# Substitutions in a minibinder against a 4Fe-4S ferredoxin-type domain-containing protein

The target was a 4Fe-4S ferredoxin-type domain-containing protein from Eubacteriales.

Target sequence: MKELFYPDKEKCIRCRWCAEICPMGVIDLTKDGYPTPVEEAFNLCINCGYCVDVCESAAFYHAVRKRNTTSKAAKKRLQRKREVNKLLGKPYKRL

Starting binder sequence: GEEKEIKRMLNKIFAFMDKDTAEEESKKERRELKRNIRRMKRFFKKHPEKGQEIAEETAELHP

Folding the sequences together gives this model.
């Protein structure tokens, strides 16, 4: 069975941006700080690719999407998600 | 029906994430977004194959 996404642990700097940007909240963090799918991620992922796009280390691989934007545009999406998370009162849960 | 509403909710999520940070949203719009995401998650859990079909179709419209 194919994983929905996985990190290249040699390149990943464990910044958490992929987990933070996900609009559906399907990216969790291992205790070591690497991205891992939640149990229902295959059912809930909307295949937007924001997690791949925001990974400046090119360490995030998704089964459906390849990186498809500039780092500047991806950072704007991340800033937008942070503003909404703050206003919605849903800080990202730590492992 | 409900499938058309799910497509509308998905398109709203894509549009929301691509807005400039300088654009303003009311508290009403943000609460509606939260409600729509919650409702969409319920649909995808009940109908995972149909939900993924809709998500794939919608994602192709937002490369």
């Amino acid at each position: 069975m194919k994983e929905l996404f996985y990190p290249d642990k040699e390149k990943c700097i464990r910044c958490r941006w992929c987990a933070e940007i996900c609009p559906m909240g399907v990216i969790d963090l291992t205790k070591d700080g690497y991205p891992t799918p939640v149990e229902e991620a295959f059912n809930l992922c909307i295949n937007c690719g924001y997690c791949v796009d925001v990974c400046e280390s090119a360490a995030f691989y998704h089964a459906v999407r390849k990186r498809n934007t500039t780092s500047k545009a991806a950072k704007k999406r991340l800033q937008r998600k942070r503003e909404v998370n703050k206003l919605l009162g849903k800080p990202y849960k730590r492992l | 029906g409900e499938e058309k509403e799910i497509k509308r909710m998905l398109n709203k999520i894509f549009a929301f994430m691509d807005k400039d940070t300088a654009e303003e949203e009311s508290k009403k719009e943000r609460r509606e977004l939260k409600r729509n995401i919650r409702r969409m998650k319920r649909f995808f859990k009940k109908h995972p194959e149909k939900g993924q079909e809709i998500a794939e179709e919608t994602a192709e419209l937002h490369p």

Nothing was measured experimentally; the structures and the effects on binding are all computed predictions.

## F14->A and A55->G

The starting design served as the first template. Its F14, in helix 1, lay against target C48 and Y50, and its A55, in helix 3, against target I46. Together, F14->A and A55->G were predicted to be very harmful, and neither was kept. The variant could not be placed on the target with confidence. Both substitutions removed nonpolar surface, and glycine may also have loosened the helix, but their shares could not be separated.

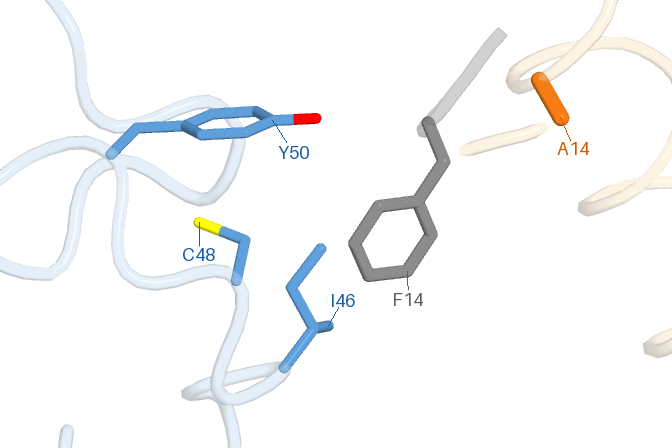
F14->A near target I46, C48 and Y50, with the variant laid onto the template's pose, the old side chain gray, the new one orange and target residues blue. Only one of the repeated predictions is pictured each time, with dashes for its possible hydrogen bonds; the discussion ignores those that don't recur across predictions.

## T21->Y

Binder T21, in the loop after helix 1, rested on target R80. Predicted affinity fell with T21->Y, so threonine stayed. No reliable binding arrangement emerged, leaving only the conjecture that the loop accommodated a bulky ring poorly.

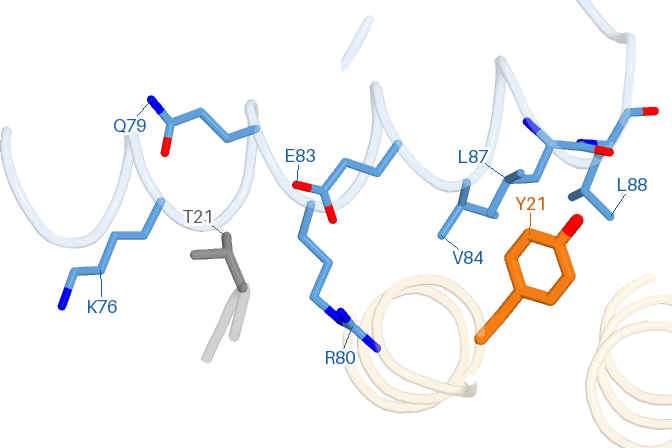
T21->Y laid onto the template's pose, with target residues including K76, R80, E83 and V84.

## H62->L

Near the binder's C-terminus, H62 only grazed target R65. H62->L was predicted to be harmless but no improvement, and was not adopted. The leucine brushed target C48 and N68, while binder P63 gained a backbone hydrogen bond to N68. So marginal a side chain probably buried too little surface to matter.

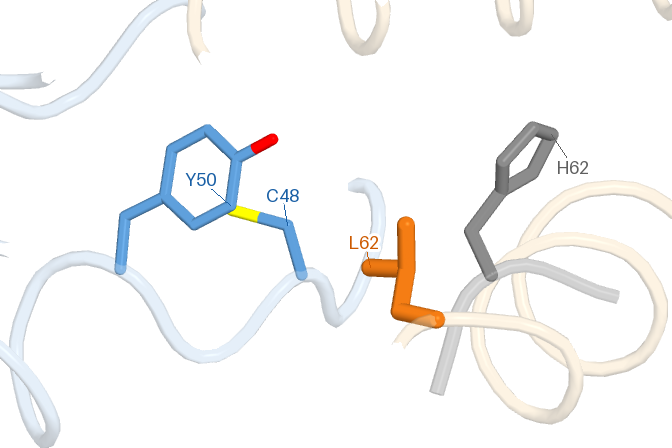
H62->L with target C48 and Y50.

## L61->E

Binder L61, at the end of helix 3, had no persistent contact with the target. L61->E was predicted to boost binding, and this variant became the template.

The glutamate made no lasting contact either. Elsewhere, binder M17 reached target P23, and binder K41 formed a salt bridge with target E40 while approaching the like-charged target R94. Binder K19 and E25 lost interactions with target R80, and binder R30 left target L87. Glutamate may simply have suited a solvent-facing site better than leucine; the contacts offered no direct explanation.

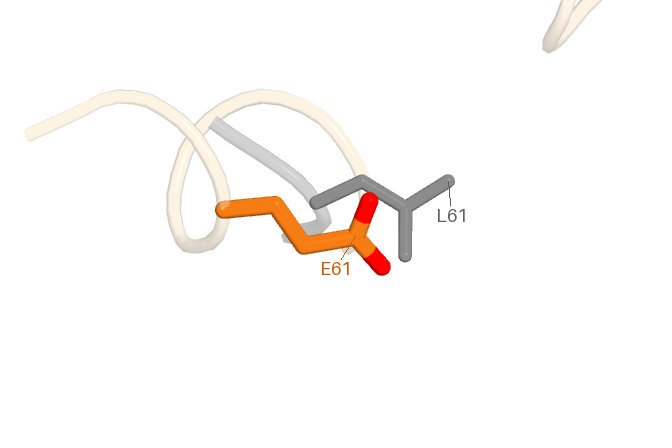
L61->E, with no target residue near enough to be drawn.

## M17->F

In helix 1, binder M17 sat among target P23, Y50 and K81. M17->F left predicted affinity essentially unchanged, and the template kept methionine.

The ring retained those partners and added target R77 and R80, with a backbone hydrogen bond to R80. As the pose shifted, binder D18 engaged target Y50, but binder F14 left target I46, and binder F16 lost its hydrogen bond to R80 and its contact with target L95. Gains and losses plausibly cancelled.

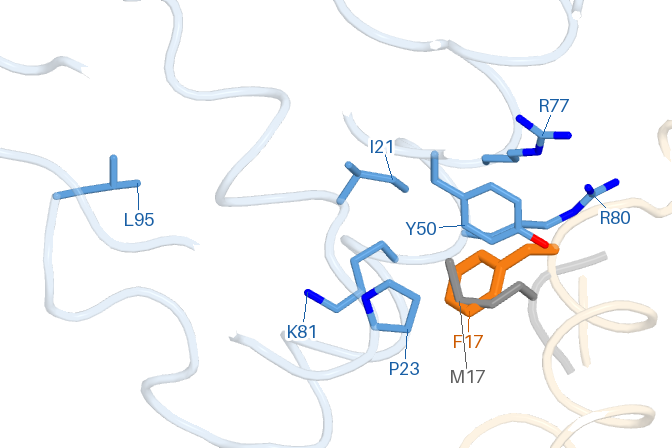
M17->F among target P23, Y50, R77, R80 and K81.

## K19->R and E56->M

Binder K19, in the loop, skimmed target R80, while binder E56, in helix 3, leaned on target N47 and V64. The combination of K19->R and E56->M was predicted to diminish binding and was dropped.

R19 brought its positive charge close to target R80, and M56 kept only V64. Binder E25 regained its salt bridge with R80, but binder R30 lost target L88. Either charge repulsion or the reduced packing could have been responsible.

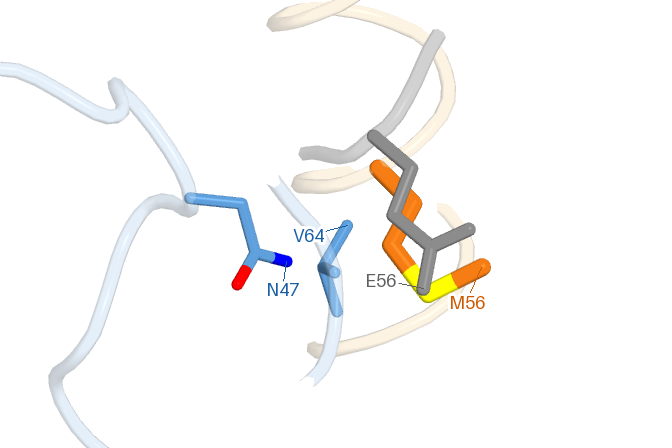
E56->M beside target N47 and V64.

## I37->F

From helix 2, binder I37 contacted target M24, R94 and L95. I37->F was predicted to be harmful, and isoleucine was retained. The phenylalanine traded those neighbours for target P23, and the salt bridge from binder K41 to target E40 disappeared. A flat, rigid ring apparently could not settle where the branched side chain had fitted.

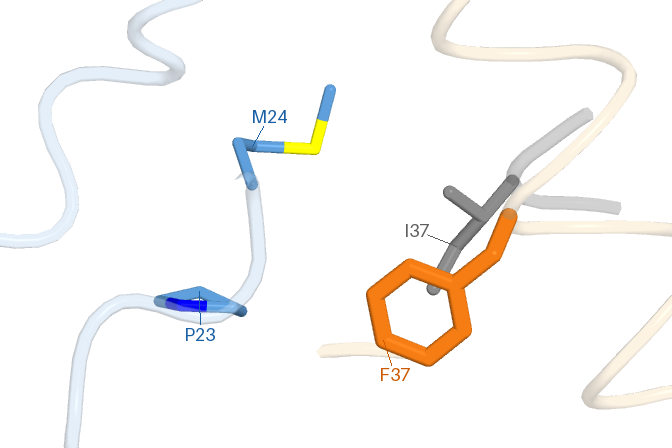
I37->F near target P23 and M24, with the old binder laid onto the new pose.

## F14->K

In this template, binder F14 covered target I46 and C48. With F14->K, predicted affinity fell, and the template stood.

Lysine still reached C48, but its charge lay near target R65. Binder I13 and M40 picked up contact with I46, while binder K41 lost its salt bridge to target E40. The likely cost was replacing a nonpolar ring with a cation beside an arginine. The earlier variant containing F14->A was also consistent with a need for hydrophobic bulk here.

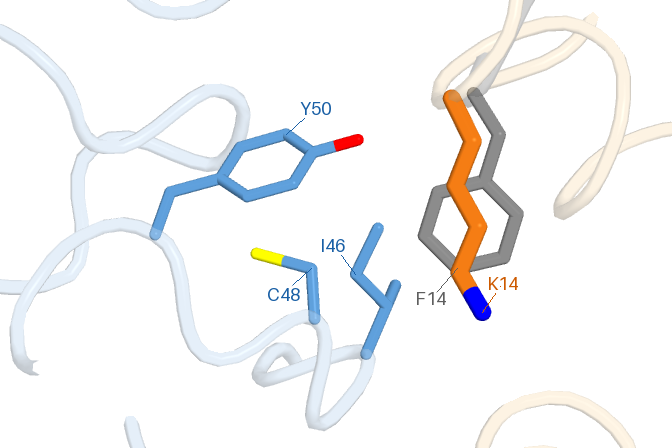
F14->K with target I46, C48 and Y50.

## E25->M and M40->V

Binder E25, in the loop, had no stable partner on the target, and binder M40, in helix 2, made only glancing contact with target M24 and I46. Predicted affinity rose when E25->M and M40->V were made together, and both entered the template.

M25 now lay on target V84, and V40 settled against target M24. In the shifted pose, binder D18 packed against and hydrogen-bonded to target Y50, and binder K19 rested on target R80, although contacts with target P23, L88 and L95 were lost. Better nonpolar packing at either site could explain the gain, but neither substitution was tested alone.

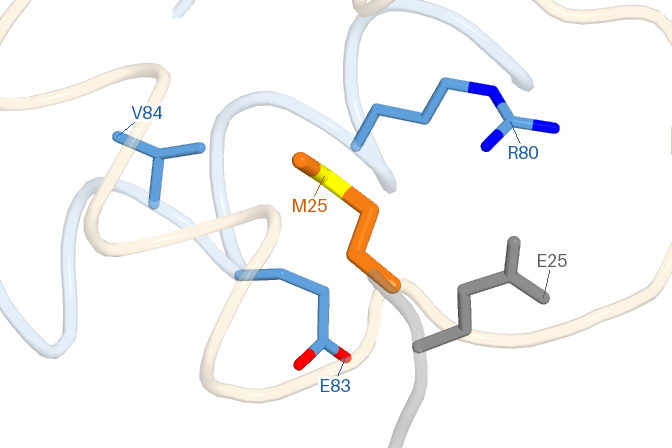
E25->M near target R80, E83 and V84, with the old binder laid onto the new pose.

## K19->P and A59->L

Binder K19 lay along target R80 and made a backbone hydrogen bond to it; binder A59, in helix 3, touched target N47. K19->P with A59->L was predicted to be harmful, and the pair was set aside.

The proline contacted target K76 instead, and the leucine added target C48. Despite new contacts elsewhere, binder D18 lost both its hold on target Y50 and its salt bridge with target R77. Proline restricts the backbone and may have displaced its neighbour, though a cost from leucine could not be excluded.

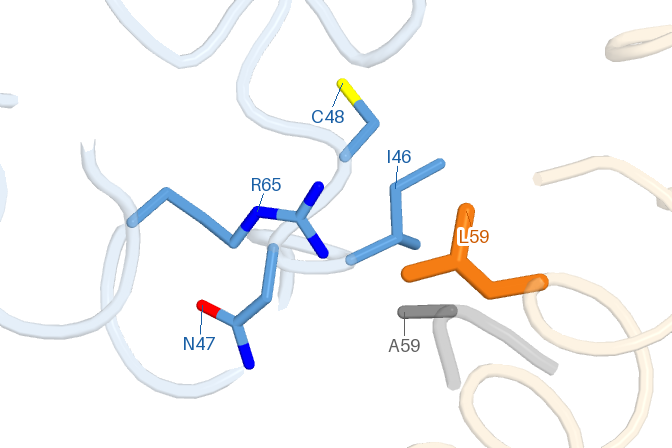
A59->L with target I46, N47, C48 and R65.

## E23->D and A59->Y

Binder E23, in the loop, scarcely reached target R80, and binder A59 again started against target N47. E23->D plus A59->Y was predicted to be harmless, with no net benefit, so the template was unchanged.

D23 remained peripheral. Y59 lay against target C48 and R65 and hydrogen-bonded to target N68, and binder E56 gained a salt bridge with R65. Binder Q52, however, exchanged its hydrogen bond to the backbone of target F42 for one to N47. There seemed to be room for a large residue at position 59, although rearrangements may have offset its new contacts.

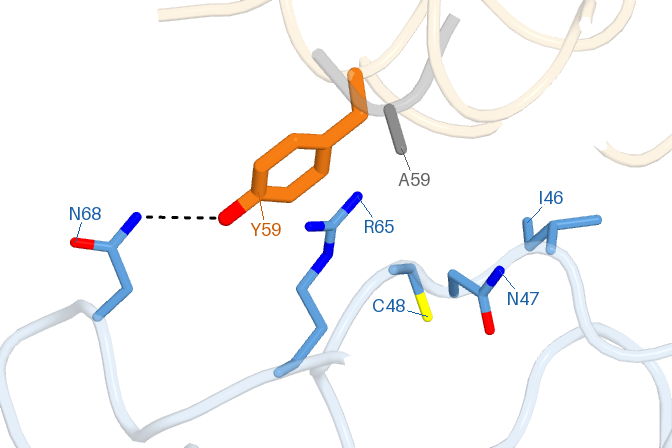
A59->Y among target N47, C48, R65 and N68.

## M17->W

Binder M17 was now nestled against target Y50, R77 and K81. M17->W was predicted to diminish binding and was not carried forward. Tryptophan kept those contacts and added target P23, while binder D18 lost its interactions with Y50. The indole may have been too bulky to sit comfortably, but the contacts alone did not establish the cause.

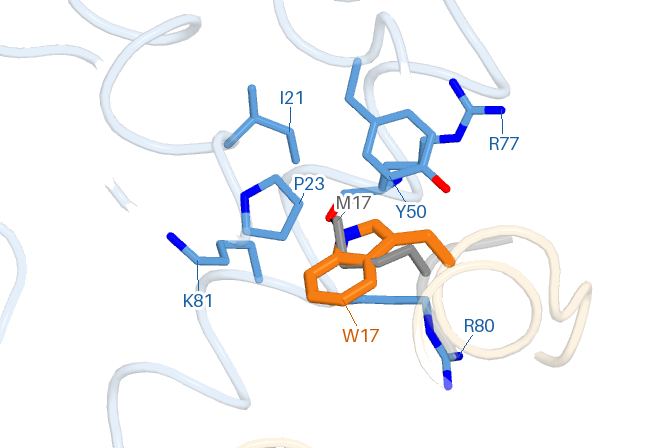
M17->W with target P23, Y50, R77 and K81.

## M17->T and M25->R

This variant changed two binder methionines: M17, against target Y50, R77 and K81, and M25, against target V84. Predicted affinity fell sharply with M17->T and M25->R, and both methionines stayed.

The modelled complex was too uncertain to interpret. Threonine is short and a poor helix former, and arginine would have added positive charge near an already basic target helix. Either could have undermined this end of the interface.

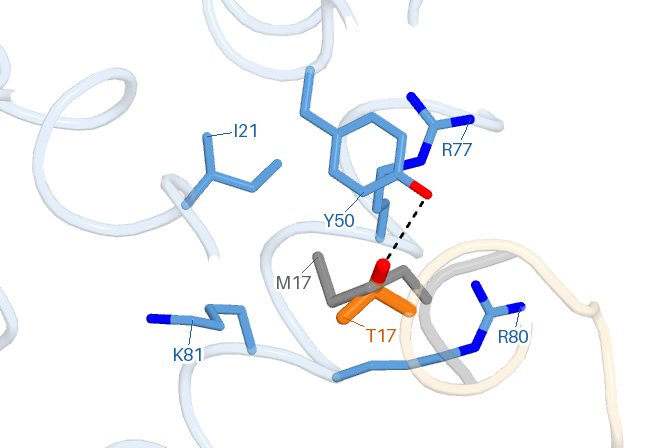
M17->T with target Y50, R77, R80 and K81.

## D20->H

In the loop, binder D20 formed a salt bridge with target K76. D20->H was predicted to be severely harmful, so aspartate remained.

Histidine merely brushed target R80. Binder M17 lost its packing on target R77, binder D18 on target Y50 and binder R30 on target E83, and new contacts with target P23, M24 and L44 evidently did not compensate. The aspartate's charge probably helped position the loop against the basic target helix, which a largely neutral histidine could not do.

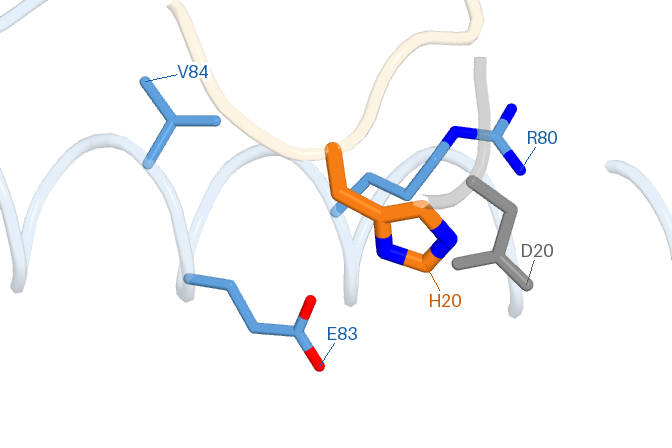
D20->H near target R80, E83 and V84, with the old binder laid onto the new pose.

## I13->F

Binder I13, in helix 1, made only light contact with target P23 and I46. I13->F was predicted to diminish binding greatly and was rejected. The ring touched target P23, I46, C48, Y50 and L95, but with the binder in a different pose. It probably did not fit the original arrangement, so its many new neighbours came at the expense of the wider interface.

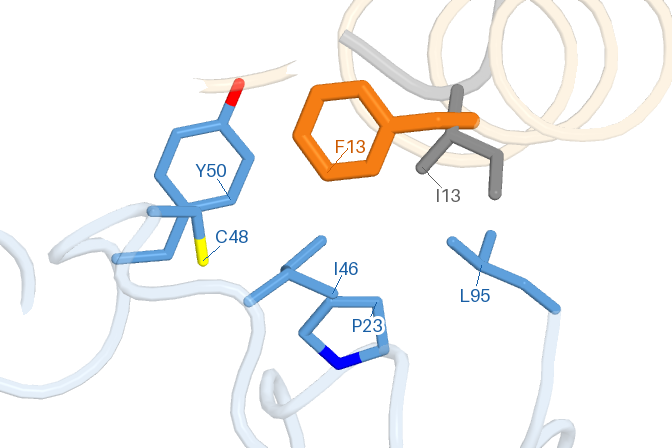
I13->F among target P23, I46, C48, Y50 and L95.

## F44->W

Binder F44, in helix 2, sat on the nonpolar side chains of target L44 and I46. F44->W brought a steep fall in predicted affinity, and the template kept phenylalanine. Without a dependable placement of the variant, no new contacts could be read. A reasonable inference was that this patch could accept a phenyl ring but not the larger indole.

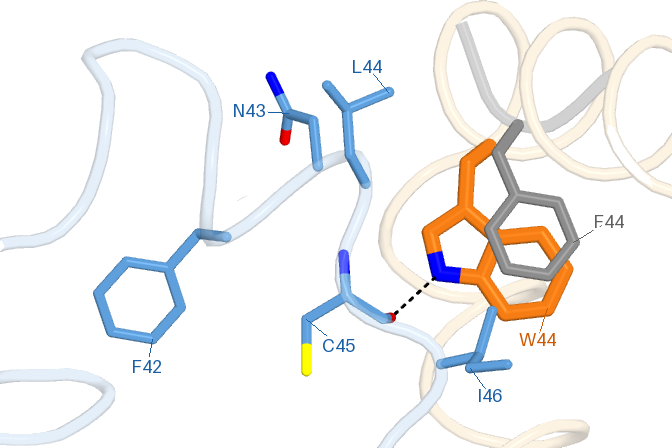
F44->W beside target F42, N43, L44, C45 and I46.

## F16->W

In this template, binder F16 in helix 1 was only just in contact with target R80. F16->W was predicted to be harmful and was not retained. Tryptophan touched R80 just as lightly, and nothing else changed at the interface, so the contacts left this result unexplained.

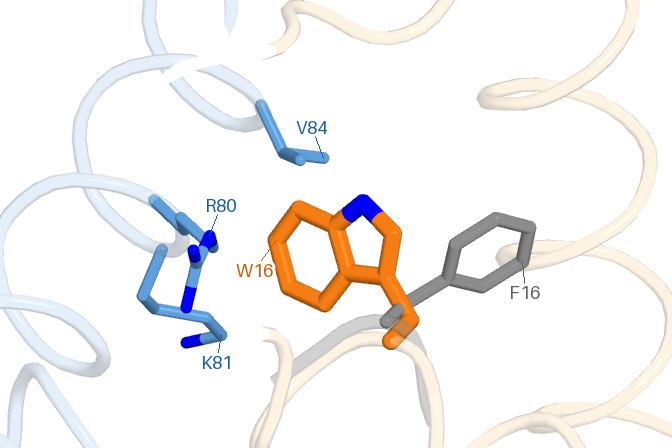
F16->W with target R80, K81 and V84.

## M17->F alongside M25 and V40

M17->F was made again, now in the template carrying M25 and V40, where binder M17 contacted target Y50, R77 and K81. The substitution was predicted to be helpful, and the variant became the template.

Phenylalanine held those partners and added target P23, which methionine had already reached in the earlier template. That difference may explain why the same substitution had been neutral before. Binder D18 lost its interactions with Y50, just as with M17->W, so that loss could not by itself account for tryptophan's result. Since both rings touched the same residues, size and shape probably distinguished them.

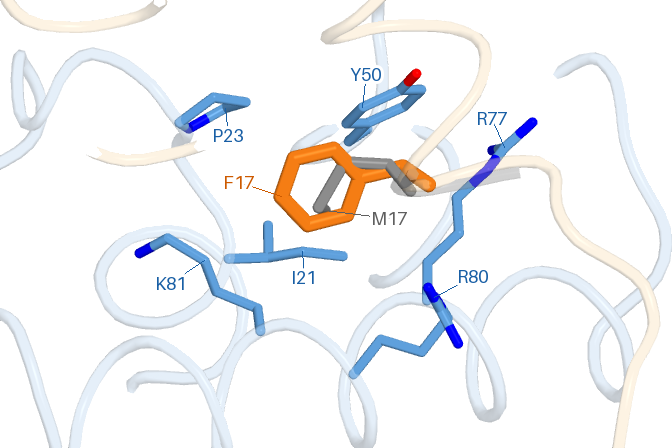
M17->F with target I21, P23, Y50, R77, R80 and K81.

## Q52->I

From helix 3, binder Q52 hydrogen-bonded to the backbone of target F42, N43 and C45. Q52->I was predicted to diminish binding drastically, and glutamine stayed. Isoleucine found no consistent contact, and the binder adopted another pose. With no side-chain amide, it could not satisfy those backbone groups, which had probably helped fix the binder's orientation.

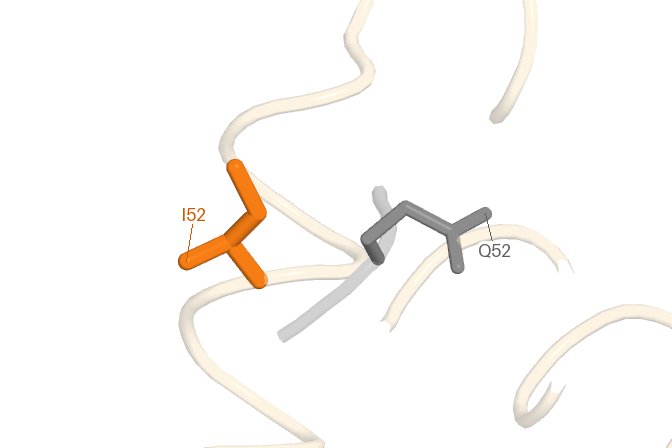
Q52->I, with the old binder laid onto the new pose and no target residue near enough to be drawn.

## The resulting design and what the target favored

The best design carried M17->F, E25->M, M40->V and L61->E, and its predicted binding was far better than that of the start.

Final binder sequence: GEEKEIKRMLNKIFAFFDKDTAEEMSKKERRELKRNIRRVKRFFKKHPEKGQEIAEETAEEHP

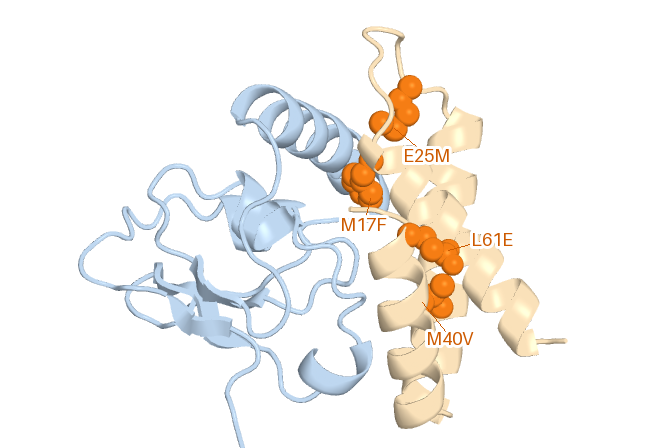
The whole final complex, with the target pale blue, the binder pale orange and side chains that differ from the start as orange spheres.

The confidently modelled interface spanned two regions. Around target residues 42 to 48, the predictions favored a close nonpolar fit, with binder L10, F14, F44 and A55 gathered on target I46, and a glutamine at binder position 52 bonding to the target backbone. Nearby, binder V40 and K41 held target M24.

Along the basic target helix, the predictions favored nonpolar packing flanked by acids. Binder F17 lay among target P23, Y50, R77 and K81, and binder M25, whose benefit was seen only together with V40, covered target V84. Binder D18, D20 and E29 paired with target R77, K76 and R80 respectively, though only D20 was tested by substitution. Away from the interface, glutamate was preferred to leucine at binder position 61.

The predictions argued against larger aromatic side chains at binder positions 13, 16, 21, 37 and 44, tryptophan at 17, lysine at 14, and giving up the charge of D20 or the amide of Q52. Overall, they favored side chains sized to the available space and the preservation of those polar anchors.